# Exploring a nanobody interface with TusB

The target is the bacterial sulfurtransferase TusB.

Target sequence: MLHTVNKSPTESDKLETCLRFTQAGHAVLLIENAVYAALAESAMAGQWPDKSSGITVYVLTPDLAARGLLGRDLHPDIRQIDYPGFVRLVTENDVVQSW

Starting nanobody, numbered sequentially along the chain: QVQLVESGGGLVQPGGSLRLSCAASGFTFSDYFMNWYRQVPGQGLEWVTSILTDGTTYYADSVKGRFTVSRDNPKSTVSLQMNSLKPEDTGVYYCMALNYSPPSDKHWGQGTQVTVSS

A model of the two together, with the target as the first chain:
Amino acid sequence: MLHTVNKSPTESDKLETCLRFTQAGHAVLLIENAVYAALAESAMAGQWPDKSSGITVYVLTPDLAARGLLGRDLHPDIRQIDYPGFVRLVTENDVVQSW
Amino acid sequence: QVQLVESGGGLVQPGGSLRLSCAASGFTFSDYFMNWYRQVPGQGLEWVTSILTDGTTYYADSVKGRFTVSRDNPKSTVSLQMNSLKPEDTGVYYCMALNYSPPSDKHWGQGTQVTVSS
């Protein structure tokens, strides 16, 4: 199952709510303004799933670039993906929940 | 209702060319990433190419330099020009439409058969 979030934590509680519904084998993808949550200094500190959870968190690199965030420190467990990676991720998950 | 209809498949000799087309309806075509996938016999579904809303294109390594994707937003069509075809290109080619945000909706066509054989 893939979860997508497009709003920053300052805009809504959608990311926080999304993380409560994640389970092992789920993926989370940050797009648009939600990419701000991927910054190491974001208010999400301590709220991300750990490496043993079986939950994978992605951030879309083009959306980081569009906001001038390339080169900024990200949370170490968040993986960057490009547009082809985005298309494959959405295709590989039968269920996609947008928050 | 959303529809994607592929056409242009057929039988062609190695080294030949085909042009596939995908006609879309039931959604705002210019807002969607358009994609080609293929089902190759004995393999899973394989991503071939994508064309973004701004016209940016991406290709699988196996088709770079031989295939060209294009879109015509006024006509709601995406096309795949396939040159220098090889037997390993044989398969059912599917058009897929994907909204970038929200990406909860994936729309697939019915597929068109491409056969590359002597």
């Amino acid at each position: 199952m893939l979860h997508t979030v497009n709003k920053s934590p300052t805009e809504s509680d959608k990311l926080e709510t999304c993380l409560r519904f994640t389970q092992a084998g789920h993926a989370v993808l940050l797009i648009e303004n939600a990419v701000y949550a991927a910054l190491a200094e974001s208010a999400m500190a301590g709220q991300w799933p750990d490496k043993s959870s079986g939950i994978t968190v992605y951030v879309l690199t083009p959306d980081l670039a569009a906001r001038g965030l390339l080169g900024r420190d990200l949370h170490p467990d968040i993986r960057q993906i490009d547009y082809p990676g985005f298309v494959r991720l959405v295709t590989e998950n039968d269920v996609v929940q947008s928050w | 209702q959303v529809q994607l209809v592929e056409s242009g498949g057929g039988l062609v000799q190695p080294g030949g060319s085909l042009r596939l087309s995908c006609a879309a309806s039931g959604f705002t075509f210019s807002d969607y990433f358009m994609n080609w996938y293929r089902q190759v016999p004995g393999q899973g579904l394989e991503w071939v190419t994508s064309i973004l809303t701004d016209g940016t294109t991406y290709y699988a390594d196996s088709v770079k330099g031989r295939f060209t994707v294009s879109r015509d937003n006024p006509k709601s069509t995406v096309s795949l020009q396939m040159n220098s075809l090889k037997p390993e290109d044989t398969g059912v080619y599917y058009c897929m439409a994907l909204n970038y945000s929200p990406p909860s909706d994936k729309h697939w066509g019915q597929g068109t058969q491409v056969t590359v054989s002597s």

None of these binders has been made or tested, so all structures and binding effects are predictions.

## The target helix and E32

What does L52->F do to a CDR2 leucine that rests against target Y83? The variant ranks worse. The ring keeps Y83 and also reaches target V87, so the contacts alone don't explain the decline.

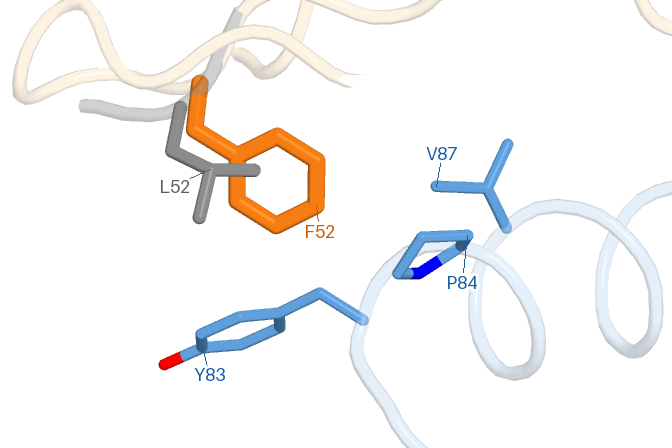
L52->F near target Y83, P84 and V87, with the old side chain gray, the new one orange and target residues blue. Throughout, dashed lines are the polar contacts of just the one model drawn; a bond that most other predictions lack is treated as absent in the text.

How does S101->R fare in CDR3, where the serine hydrogen-bonds to target E32? It is predicted to bind far worse, and the model cannot place it reliably. Arginine could pair with glutamate, but may be too long for this spot.

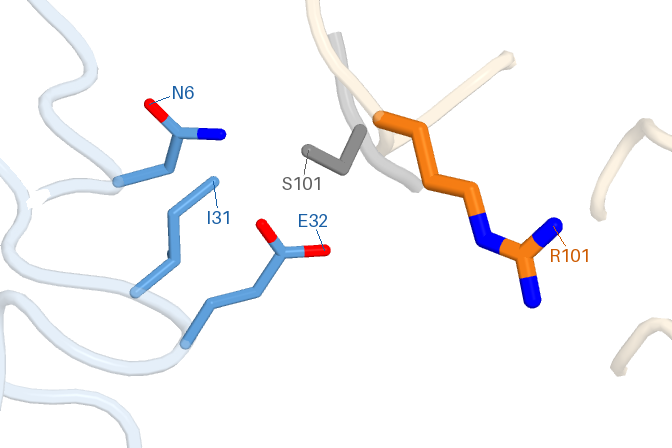
S101->R near target N6, I31 and E32.

What about S50->T + Y58->K + L98->N? Binder S50 grazes target V87, Y58 lies against target Y83 and P84, and L98 meets target F86, V87 and V90. The combination is predicted to be highly damaging and leaves the binding position uncertain. Putting polar groups against a greasy helix is a plausible cause, though no single replacement can be blamed.

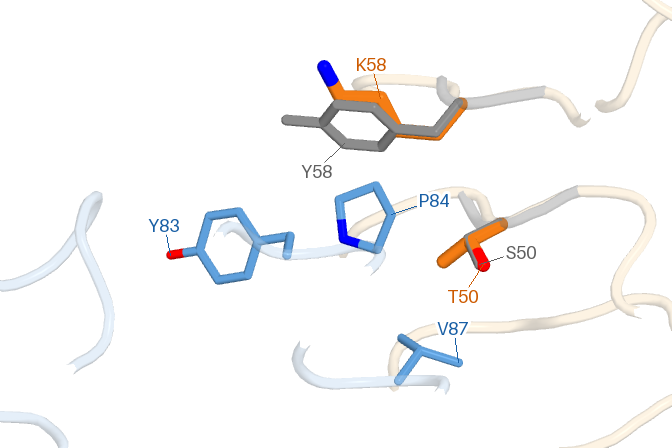
Y58->K and S50->T overlaid on the parent's pose, near target Y83, P84 and V87.

What happens with F33->N, which replaces a CDR1 ring touching target Y83 and F86? This variant is expected to be a much weaker binder, with no dependable placement. A small amide probably cannot cover those aromatic side chains as phenylalanine does.

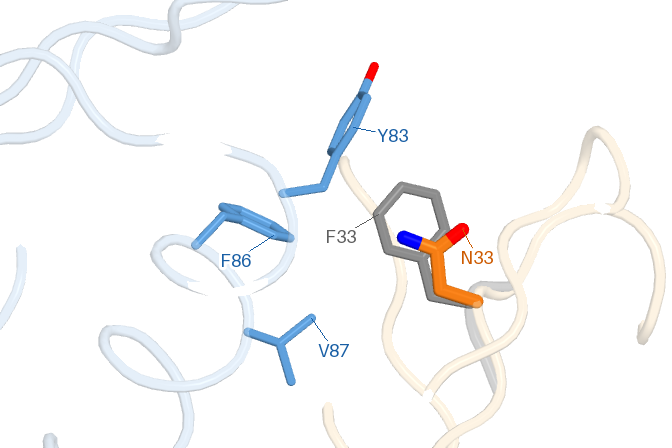
F33->N overlaid on the parent's pose, near target Y83, F86 and V87.

And Y58->T, at the tyrosine spanning target Y83 and P84? It ranks worse. Threonine keeps only P84, and although binder Y100 gains a hydrogen bond to the backbone of target E32, that apparently doesn't repay the lost ring contact.

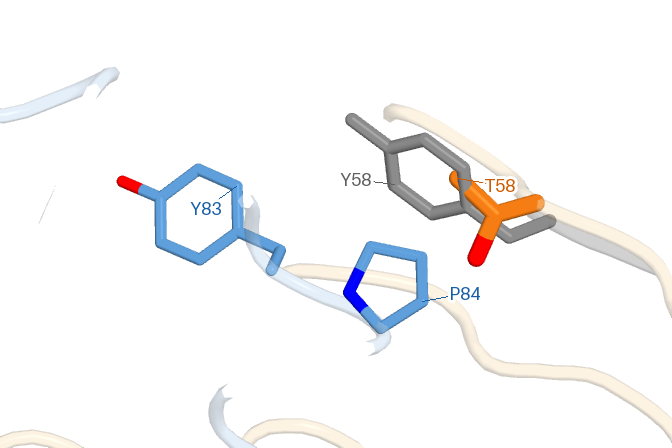
Y58->T near target Y83 and P84.

## CDR3 and the target's C-terminal strand

What comes of P102->Y, where the proline only brushes target S98? The variant is predicted to bind far better and becomes the parent sequence. Tyrosine settles against S98, and the backbones of binder S101 and S104 form hydrogen bonds to target N6 and S98, respectively. Contact with target I31 passes from binder Y100 to P103. Replacing the rigid proline may let the whole loop seat more closely.

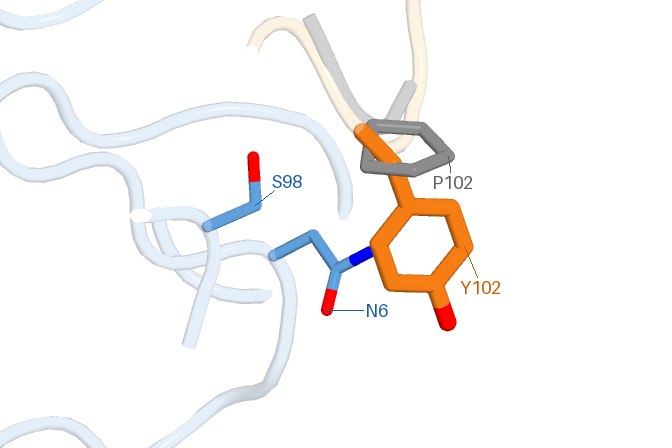
P102->Y near target N6 and S98.

How does F33->Q + S50->T + K106->R compare? Binder F33 covers target Y83 and F86, and S50 skims target V87, while K106 touches target V90 and hydrogen-bonds to the backbone there and at N93. The trio ranks worse. Arginine adds a bond to the backbone of target D94 and a contact with V96, but glutamine and threonine hardly reach the helix, and binder L98 loses V87. Thinner helix coverage may outweigh the additions.

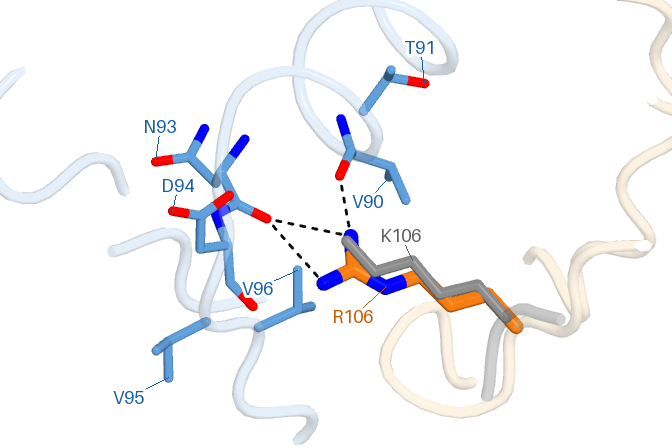
K106->R near target V90, T91 and N93 through V96.

What does K106->R do alone, at that same lysine bonded to the backbone of target V90 and N93? The result is expected to be a stronger binder, and arginine is carried forward. It keeps both bonds, adds the backbone of target D94, and lies against V96 instead of V90. Its broad guanidinium group probably suits this cluster of carbonyl oxygens better than lysine's single amine.

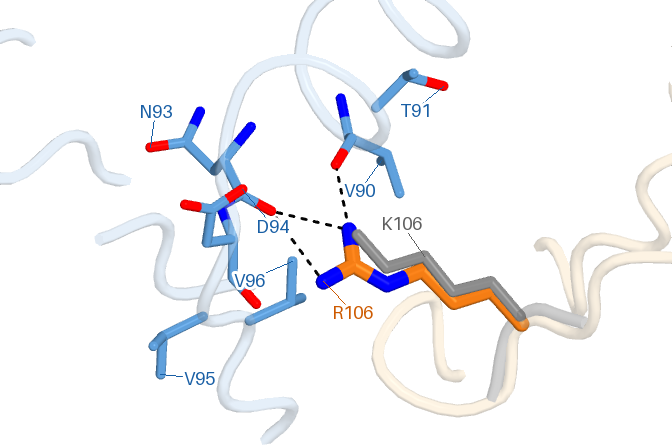
K106->R beside target V90, T91 and N93 through V96.

Where does Y102->F + S104->R + R106->K lead? Binder Y102 touches target N6 and S98, S104 meets target V96 and hydrogen-bonds to S98 through both backbone and side chain, and R106 bonds to the backbone of target V90, N93 and D94. Predicted binding is much worse. F102 scarcely reaches S98, R104 retains only V96, K106 gives up D94, and binder S101 loses its bond to N6. The loop's polar network seems to unravel in several places at once.

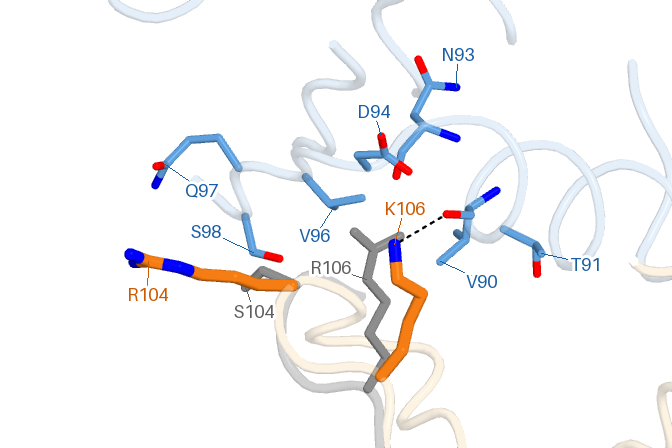
R106->K and S104->R near target V90, D94, V96 and S98.

## The pocket around target F86 and the neighboring helix surface

What follows from Y58->I + S101->R + P103->H? Binder Y58 covers target Y83 and P84, S101 bonds to target N6 and E32, and P103 nestles among target T4, I31, F86 and V90. The variant ranks far worse and yields no trustworthy complex. S101->R was very costly by itself, so this says little about the other two.

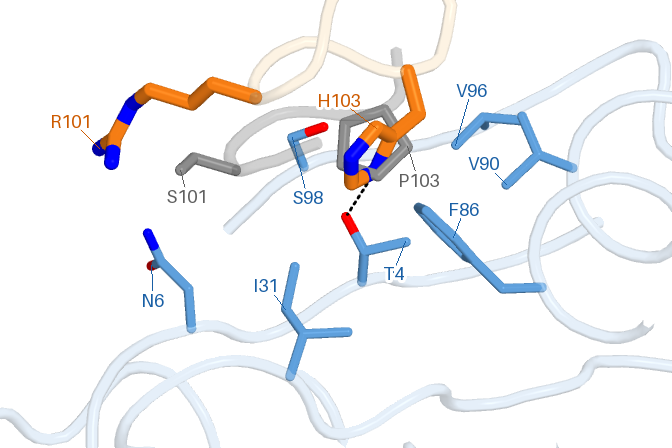
P103->H and S101->R near target T4, N6, I31, F86 and V90.

How about F33->W + S50->A + P103->R? These replace the ring on target Y83 and F86, the serine just reaching V87, and the proline in the pocket. Together they are predicted to be severely damaging, with the docking left unresolved. A long, charged arginine may fit the largely nonpolar pocket badly, though tryptophan could also crowd the helix.

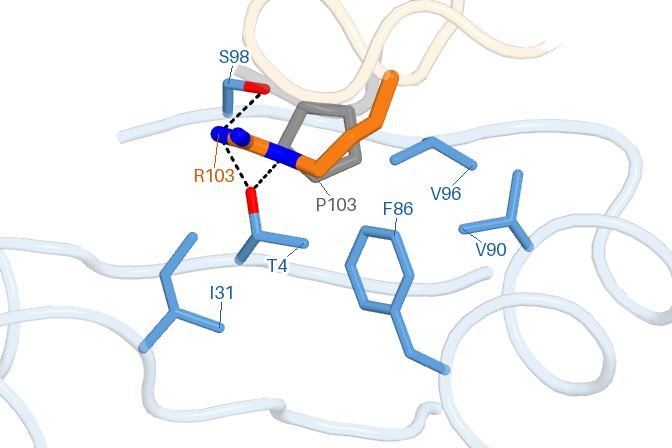
P103->R near target T4, I31, F86 and V90.

What is the effect of L52->Y + P103->L + S104->A, at the leucine on target Y83, the pocket proline and the serine bonded to target S98? A much weaker binder is expected, again without a convincing placement. Leucine is nonpolar but lacks proline's shape, and alanine removes a bonding hydroxyl. Either could matter, as could the added bulk at 52.

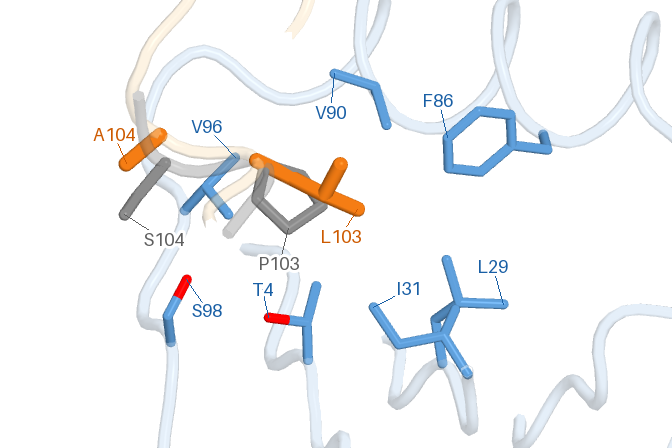
P103->L and S104->A near target I31, F86, V96 and S98.

How does L52->F behave in the current parent sequence, where the leucine still touches target Y83? It ranks worse here too. The ring again adds target V87, but binder W47 loses target P84 and R88, and binder L98 loses target F86. The larger side chain may nudge its neighbors off the helix.

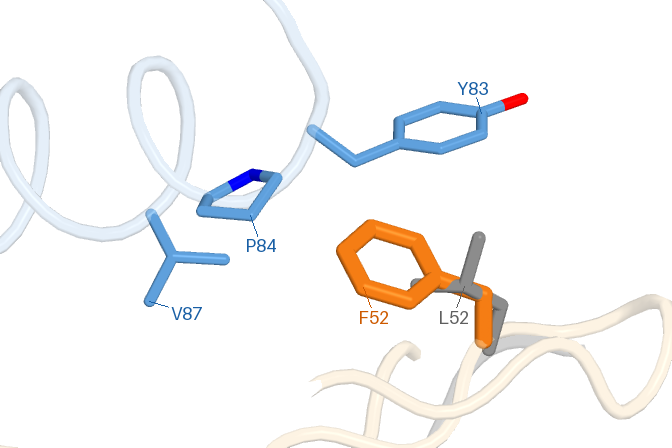
L52->F beside target Y83, P84 and V87.

What does P103->A do on its own to the proline's contacts with target T4, I31, F86 and V90? It is predicted to bind far worse. Alanine keeps only F86, despite gaining a backbone hydrogen bond to target S98. Binder Y100 and R106 pick up I31 and V90, but proline's pocket-filling ring and stiff backbone appear hard to replace.

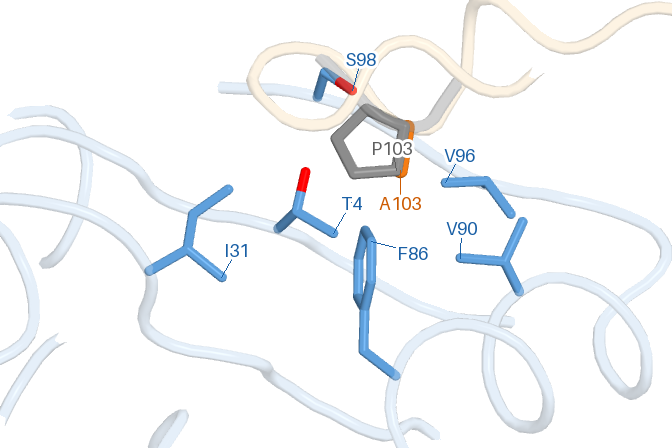
P103->A near target T4, I31, F86 and V90.

And L98->V + S101->L + S104->I? Binder L98 spans target F86, V87 and V90, while the serine hydroxyls bond to target E32 and S98, respectively. This set is predicted to be damaging. Valine hardly reaches the helix, and L101 and I104 keep their backbone bonds but trade the hydroxyl bonds for packing. Binder Y100 gains a bond to E32, which apparently isn't enough compensation.

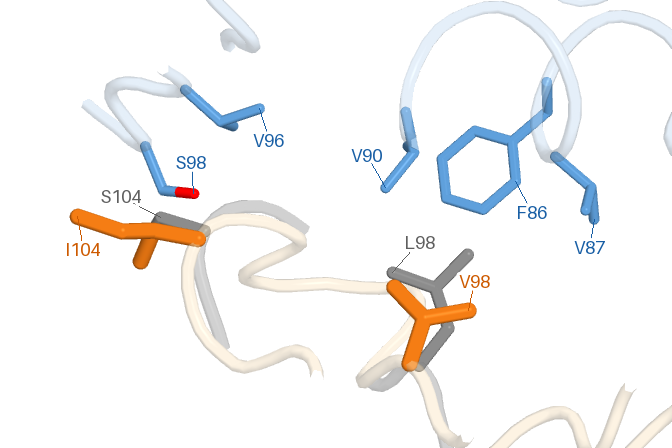
S104->I and L98->V near target F86, V87, V90, V96 and S98.

What results from L52->N + T56->L + L98->F? Binder L52 touches target Y83, T56 has no lasting partner, and L98 sits on target F86, V87 and V90. The combination is predicted to be advantageous and is kept. F98 holds all three contacts, N52 only grazes Y83, and L56 remains unengaged. Binder F33 and N35 gain target V87, W47 loses target R88, and Y100 trades packing on target L60 for D63. Fuller helix coverage could explain the gain, but the three replacements are never tried separately.

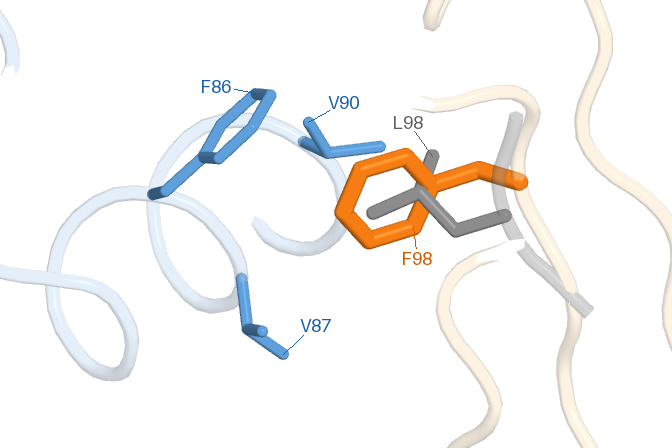
L98->F near target F86, V87 and V90.

## The whole interface

The best design carries L52->N + T56->L + L98->F + P102->Y + K106->R. It ranks far better than the start, and its interface is modelled with confidence.

Final sequence: QVQLVESGGGLVQPGGSLRLSCAASGFTFSDYFMNWYRQVPGQGLEWVTSINTDGLTYYADSVKGRFTVSRDNPKSTVSLQMNSLKPEDTGVYYCMAFNYSYPSDRHWGQGTQVTVSS

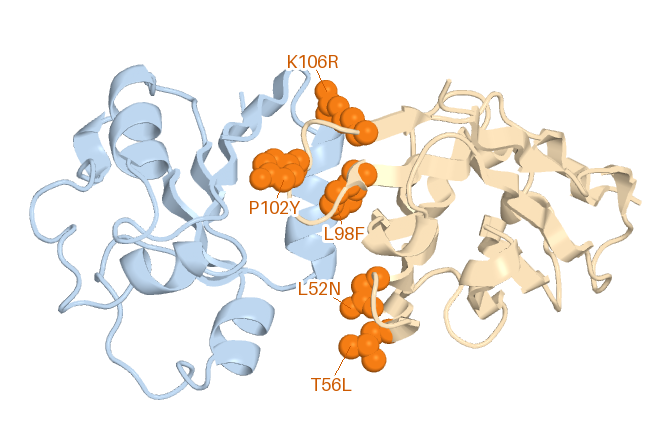
The final complex, with the target pale blue, the binder pale orange and side chains that differ from the start as orange spheres.

The predictions favor broad nonpolar coverage of the target helix from Y83 to T91. That means rings at binder positions 33 and 58, and leucine or phenylalanine at 98. Binder Y37 and W108 meet target T91, and Y100 bridges target Y83, F86 and D63, though these three binder residues are never varied.

In CDR3, the predictions favor a small hydrogen-bonding serine at 101, tyrosine at 102 against target N6 and S98, proline in the pocket at 103, and arginine at 106 facing the target backbone. Serine at 104 also looks suitable, although it is only replaced in combinations.

They disfavor phenylalanine at 52, small polar side chains at 33 or 58, arginine at 101, and every replacement tried for P103.